# Antibody edits against a bacterial glutaredoxin domain-containing protein

Target, a bacterial glutaredoxin domain-containing protein: MKEVIVYSKNLCGYCVQAKNWLKSKNIEFKEINIEEQLEAREFVISQGHRTMPQIYIEGQSIGGYQQLIQLNESAFN

Starting binder, an antibody Fv: VH: EVQLVESGGGLVQPGGSLRLSCSASGFTFKGSLFHWVRQVPGKGLVWISFTMSYINKNAYADSVRGRFIISRDNAKNTLYLEMNNLRGEDTAVYYCARPRGRTLDWGQGTLVTVSS VL: DIQLTQSPDSLAVSLGERATINCKSSQSLLILDNRKNLLNWYQQRPGQPPRLLIHWGTTLGSGVPDRFSGSGFGTDFTLTITSLQAEDVAIYYCQQYTHYTMTFGQGTKLEIK

This is the structural model for those sequences.
């Protein structure tokens, strides 16, 4: 299984939807709330992201919720 | 004012070890990402390592994997690079670098020379 | 692993003339959700650390003269200096940071002809 990281923030509907989508596919992931982790917030800013969530698979950005739901399960293996 | 200051460079024999330090001031160290980048004199810049503590991830270029160890001490505002089993090709100026929004903060560099 | 290849490796340009440096990435540097290209350009003068010139393909860094400009998309990027000054003698690097690692081009040495 590939490493999956979800960057999130408080009060984020798409963050909830992204986590639910991953759970529904039995895909393990790590959630990093950028309001709680200043190092993570700096990373997200350094990458030019302006919205949450941001999904990373094996260190590669795949975008947000809209991009996530277009992936099939083979992207996570 | 933002400052990154590398130290600990010097002359070392092949097979030897050094520990580099990067002292930081003028910003919140704990909330920052850090990289080590080196430059062989007269040649280009080459990334060698990063640390991303919120996911417990340290990464290394293939050329240094297993020999170099990146670490940080948030209480001392200091980044470290422990260099072991040094080789001639490790001779370079070593920079610590910090992504900050749209830019990258750099130190002045510290020279490591690996020679008999 | 993203590789950046610059061309030329060196060039000599007369004062006041135009210098052009190219950078090619082995993978697209485009961020899909905002269409930004995460490619930076740095200037390094002898004995100094690198200085940011252009971030995200086209945006000038703070305090950078507007004779510097960046262009490109995806995998192909260009740094242009439209009126070369003596202080522009340096090595220029393209750099990317789209993942946890960063990569630099091999550098382009710019000299006054």

Binder residues carry H: (heavy chain) or L: (light chain), and target residues have no prefix. Numbering is sequential along each chain, not by an antibody scheme.

The site centers on the target helix running from L38 to Q47. Initially, the heavy chain meets E39, F43 and the strand residues Y7 and I32, while the light chain covers Q47, G48 and the G59–Q60 turn.

Structures and binding changes alike are computed, not measured. Each step edits the parent, meaning the best design so far.

## H:M52Y

Carrying H:M52Y, the binder is predicted to bind worse than the parent, which stays. This CDR-H2 methionine rests against F43. The tyrosine cannot be placed reliably, so contacts explain little, though a rigid ring may fit less easily than a flexible chain.

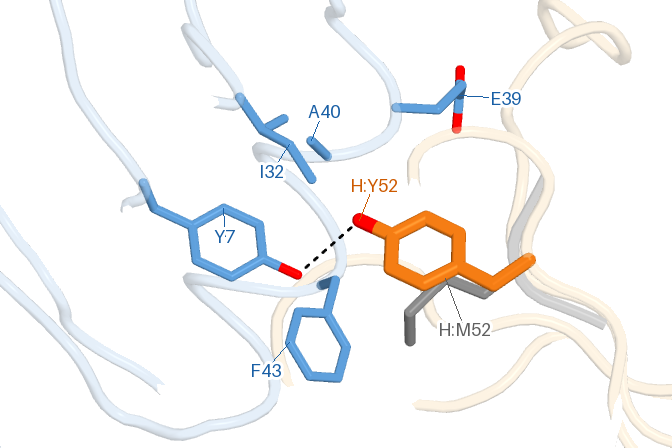
H:M52Y near target E39, A40 and F43, with the old side chain gray, the new one orange and target residues blue. Each close-up shows one of several predicted models, with close polar atoms joined by dashes; the text follows the consensus of the predictions, so the two can differ.

## H:L33Y

As for H:L33Y, predicted binding ends up about as before, and the edit is dropped. In CDR-H1, tyrosine keeps leucine's contacts with E39 and F43, reaches E42 and hydrogen-bonds to S46. However, L:Y97 loses F43, which may offset the gains.

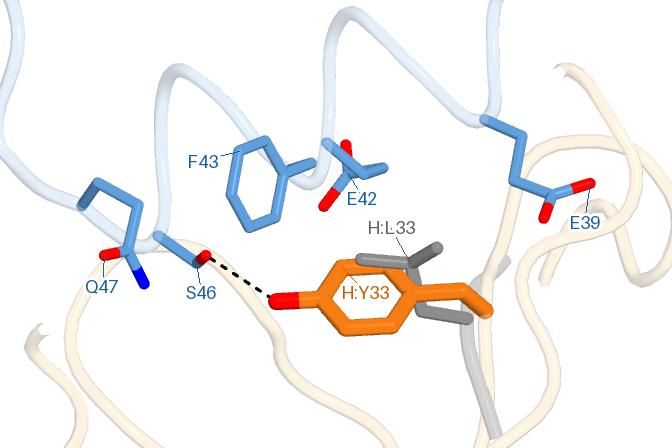
H:L33Y with target E39, E42, F43 and S46.

## L:H99G

After L:H99G, the binder is predicted to hold the target more tightly and becomes the parent. The CDR-L3 histidine lay against G59 and Q60, whereas glycine makes a backbone hydrogen bond to Q47. CDR-L1 also gains contact with R50, although L:Y97 leaves F43. Removing the side chain may let the light chain settle closer.

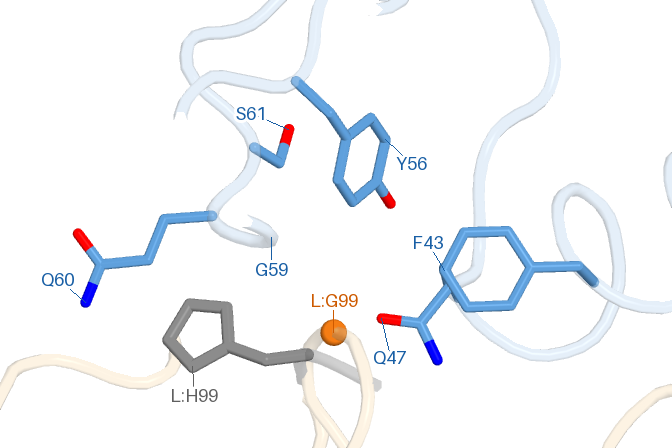
L:H99G with target Q47, G59 and Q60.

## L:L32P/L:D33S/L:K36E

The CDR-L1 combination L:L32P/L:D33S/L:K36E strengthens the predicted interaction and is carried forward. Proline nestles against I62 and G63, where leucine only grazed Q67. Serine keeps aspartate's hydrogen bond to Q54 but gives up H49 and R50. Glutamate replaces an unengaged lysine and forms a salt bridge with R50. Both the packing and the charge pairing could help, and no edit can be credited alone.

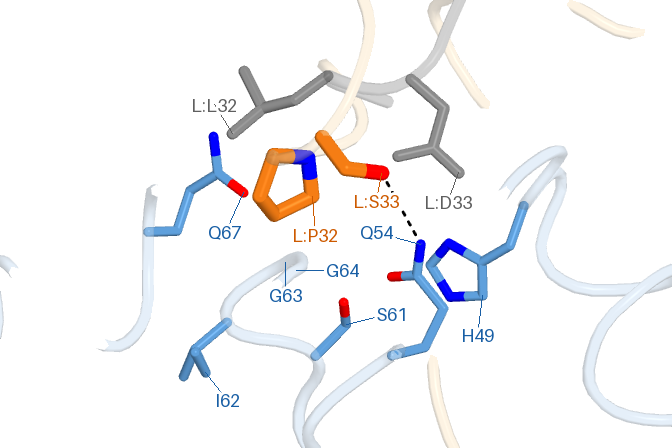
L:L32P and L:D33S with target H49, Q54, I62 and G63.

## H:F50Y

The H:F50Y variant is expected to bind less tightly than the parent and is set aside. Neither ring at this CDR-H2 position holds a lasting target contact, so the effect looks indirect. H:L33 and H:S53 lose E39, which apparently outweighs new contacts from H:G101 to S46 and from L:Y100 to Y7 and Y56.

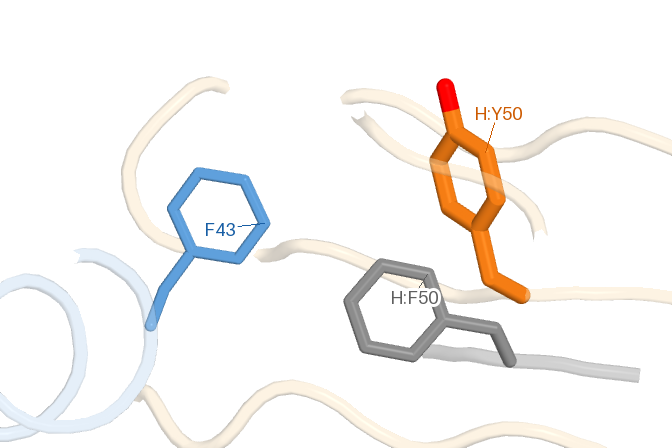
H:F50Y with target F43.

## H:Y54K

For H:Y54K, the predicted effect is unfavorable, so the parent stands. This CDR-H2 tyrosine hydrogen-bonds to Y7 and lies among Y7, I32, E39 and A40. Lysine retains only E39, through packing and a backbone hydrogen bond, and H:I55 loses I5. A flexible, charged chain seems a poor substitute for a ring in this partly hydrophobic pocket.

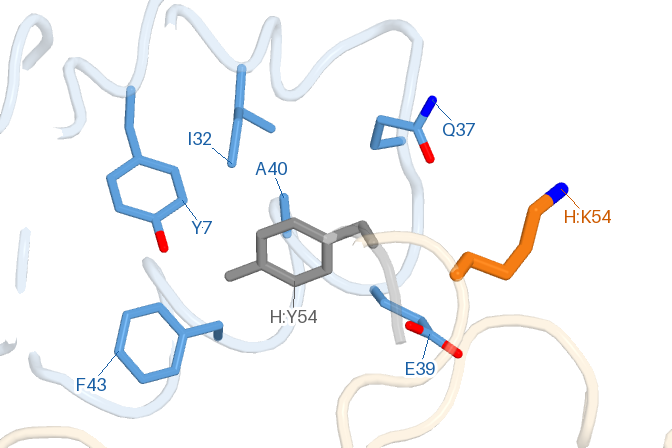
H:Y54K with target Y7, I32, E39 and A40.

## H:Y54H

Carrying H:Y54H, the binder improves in predicted binding and becomes the parent. Histidine keeps tyrosine's pocket contacts, reaches F43 and adds side-chain and backbone hydrogen bonds to E39. Elsewhere, H:T28 meets L38 and L:Y100 bonds to the G59 backbone, while H:S53 and H:G101 lose hydrogen bonds to E39 and E42, respectively. The smaller ring probably preserves packing while placing its polar atoms better.

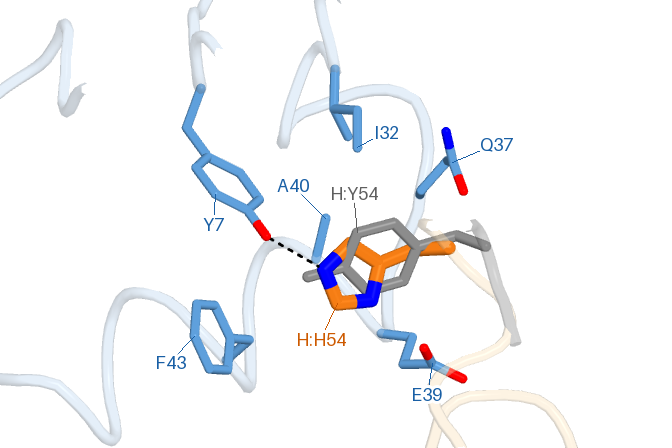
H:Y54H with target Y7, I32, E39, A40 and F43.

## H:G31D

As for H:G31D, computed binding stays about level, and the edit is not kept. The CDR-H1 glycine's backbone hydrogen bond to E39 gives way to aspartate lying against L38. H:T28 loses L38, so one contact there seems merely to replace another.

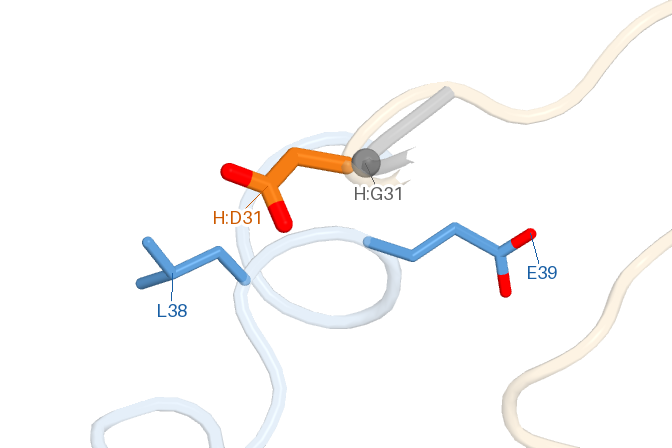
H:G31D with target L38 and E39.

## H:G31D/H:P99V/L:N34D

After H:G31D/H:P99V/L:N34D, the binder is expected to hold about as tightly as the parent, which remains. H:D31 again swaps E39 for L38. In CDR-H3, valine only skims E42 and S46, as proline did. In CDR-L1, aspartate trades asparagine's hydrogen bond to the G48 backbone for bonds to H49 and the R50 backbone. H:H54 gains a bond to K30 but loses packing against E39, and the exchanges appear to balance.

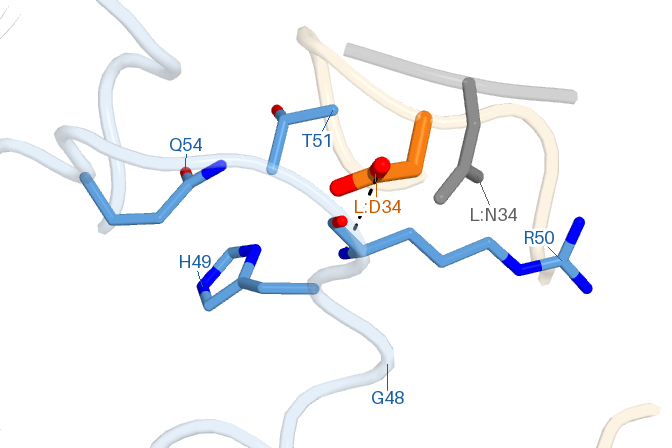
L:N34D with target G48, H49 and R50.

## L:I31V

L:I31V leaves the predicted interaction essentially alone and is not adopted. The CDR-L1 isoleucine sits against G48, while the shorter valine only brushes Q47, G48 and H49. Close packing here probably contributes little.

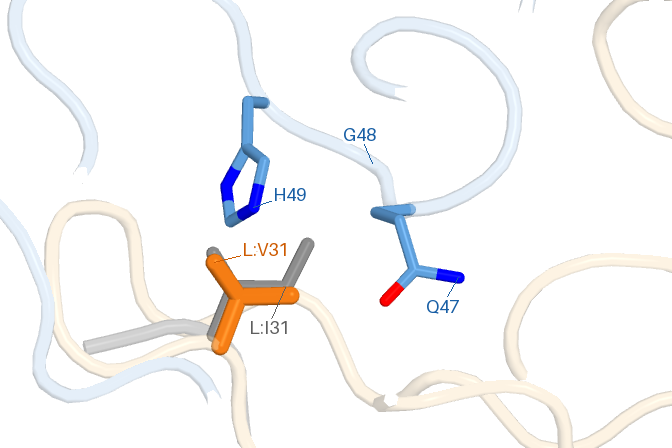
L:I31V with target Q47, G48 and H49.

## H:S32G/H:S53M/L:Y97Q

The H:S32G/H:S53M/L:Y97Q variant is predicted to bind less tightly and is discarded. CDR-H1 position 32 stays marginal to E39. In CDR-H2, methionine loses serine's backbone hydrogen bond to E39. In CDR-L3, glutamine keeps the backbone bond to Q47 but lacks tyrosine's contact with S46. H:G31 and H:L33 also release E39, although H:R98 gains a salt bridge with E42. A looser grip on the helix is a plausible cause, but no single edit can be blamed.

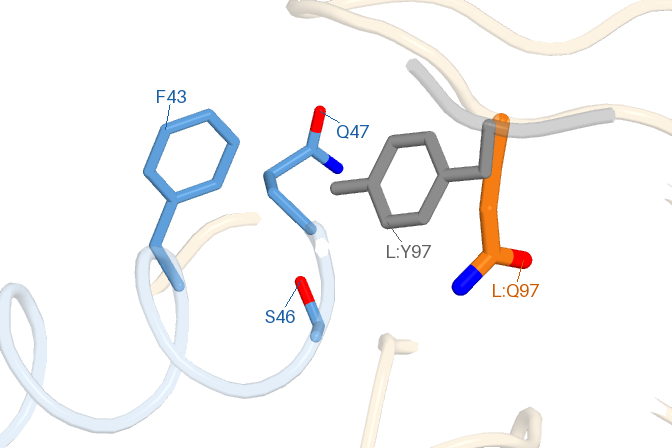
L:Y97Q with target F43, S46 and Q47.

## H:G31D/H:R100Y/L:N34D

For H:G31D/H:R100Y/L:N34D, the predicted effect is neutral, and the parent is retained. The aspartates largely repeat their earlier exchanges. In CDR-H3, tyrosine leans on E42, which arginine scarcely reached. Meanwhile H:T28 loses L38 and L:P32 leaves I62 and G63, perhaps canceling any benefit.

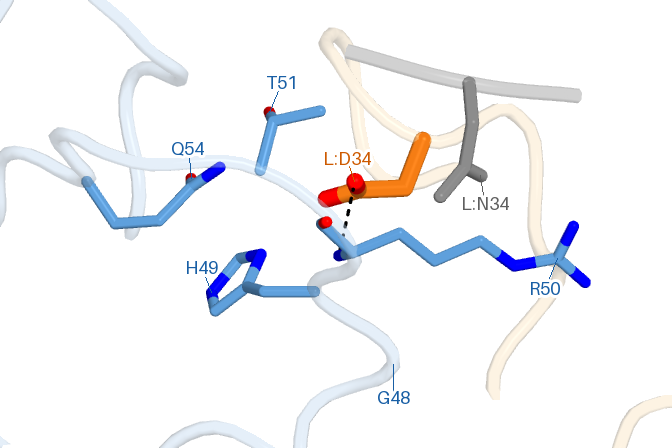
L:N34D with target G48, H49 and R50.

## L:Y100E

Carrying L:Y100E, the binder is severely impaired in predicted binding, so the parent stays. This CDR-L3 tyrosine contacts F43 and G59 and shares a backbone hydrogen bond with G59. Glutamate keeps only the G59 packing and brings negative charge close to E3, whose salt bridge with H:K57 disappears. Lost aromatic contact and charge repulsion probably both contribute.

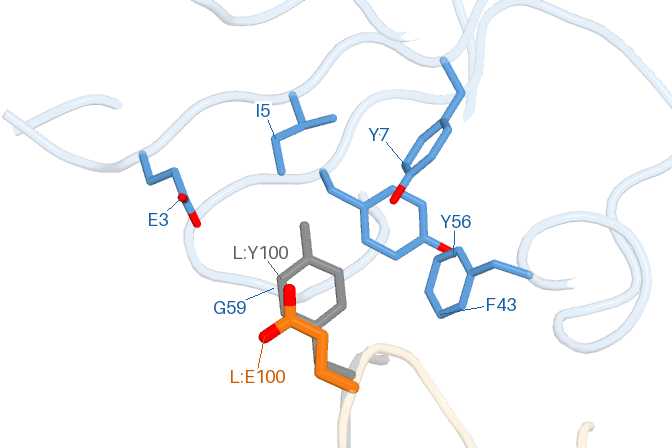
L:Y100E with target E3, F43 and G59.

## H:R102P

As for H:R102P, modelled binding ends up much the same, and the edit is dropped. The CDR-H3 arginine sits near the likewise positive R50, while proline makes no persistent target contact. Removing that charge brings no clear gain, suggesting that any repulsion is mild.

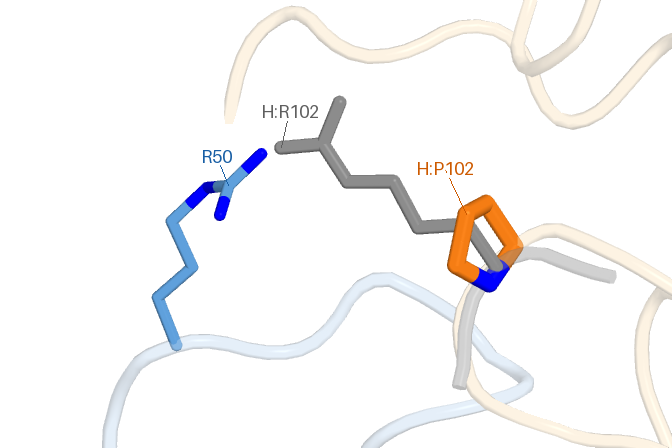
H:R102P with target R50.

## L:G99E

After L:G99E, the binder is predicted to hold far more loosely, and glycine is kept. Glutamate lies against Q60, as the original histidine did, and the backbone bond to Q47 is lost. So are the L:Y100 backbone bond to G59 and the H:K57 salt bridge with E3. Both larger residues do worse than glycine, suggesting limited room, and negative charge may add to the cost.

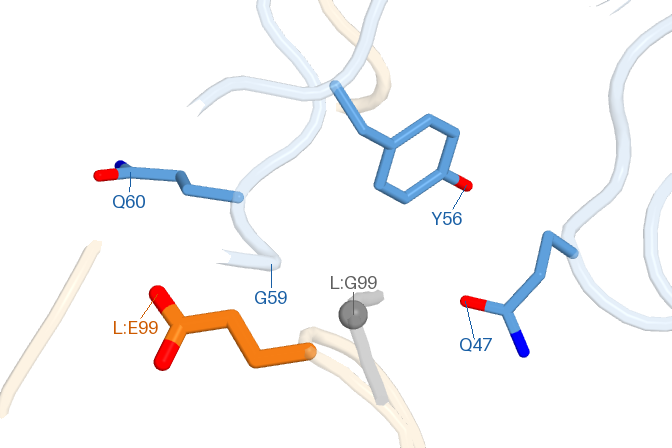
L:G99E with target Q47, G59 and Q60.

## H:M52W

H:M52W greatly weakens the predicted interaction and is not carried forward. Tryptophan touches Y7 and A40 as well as methionine's partner F43, and H:G101 gains hydrogen bonds to E42 and S46. Yet CDR-H1 loses contacts with L38 and E39. As may be true of tyrosine, the ring seems too bulky for this position.

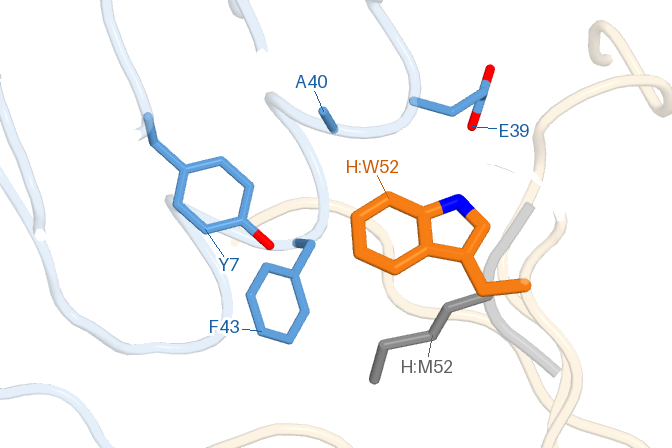
H:M52W with target Y7, E39, A40 and F43.

## Resulting design

The best design carries H:Y54H/L:L32P/L:D33S/L:K36E/L:H99G. It is predicted to bind far better than the start, with moderate confidence in the modelled interface.

Sequence: VH: EVQLVESGGGLVQPGGSLRLSCSASGFTFKGSLFHWVRQVPGKGLVWISFTMSHINKNAYADSVRGRFIISRDNAKNTLYLEMNNLRGEDTAVYYCARPRGRTLDWGQGTLVTVSS VL: DIQLTQSPDSLAVSLGERATINCKSSQSLLIPSNRENLLNWYQQRPGQPPRLLIHWGTTLGSGVPDRFSGSGFGTDFTLTITSLQAEDVAIYYCQQYTGYTMTFGQGTKLEIK

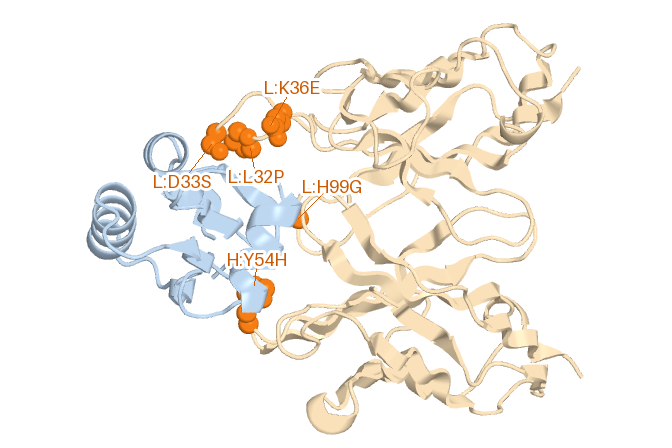
The final complex, with the target pale blue, the binder pale orange and side chains that differ from the start as orange spheres.

## What this target wants

On the heavy chain, the predictions favor a compact, hydrogen-bonding ring at H:54, between Y7, I32 and E39, and flexible methionine at H:52 against F43. E39 is a hub, held by the H:G31 and H:S53 backbones, H:L33, H:H54 and a salt bridge from framework residue H:R72. H:K57 supplies a positive partner for E3.

On the light chain, they favor glycine at L:99, with its backbone bonded to Q47, and tyrosine at L:100 against F43 and G59. In CDR-L1, proline at L:32 beside I62, serine at L:33 beside Q54 and glutamate at L:36 opposite R50 are favored as a set.

They disfavor large aromatics at H:52, tyrosine at H:50, lysine at H:54 and glutamate at L:99 or L:100. Extra contacts are no guarantee of better predicted binding, especially when they loosen the hold around E39.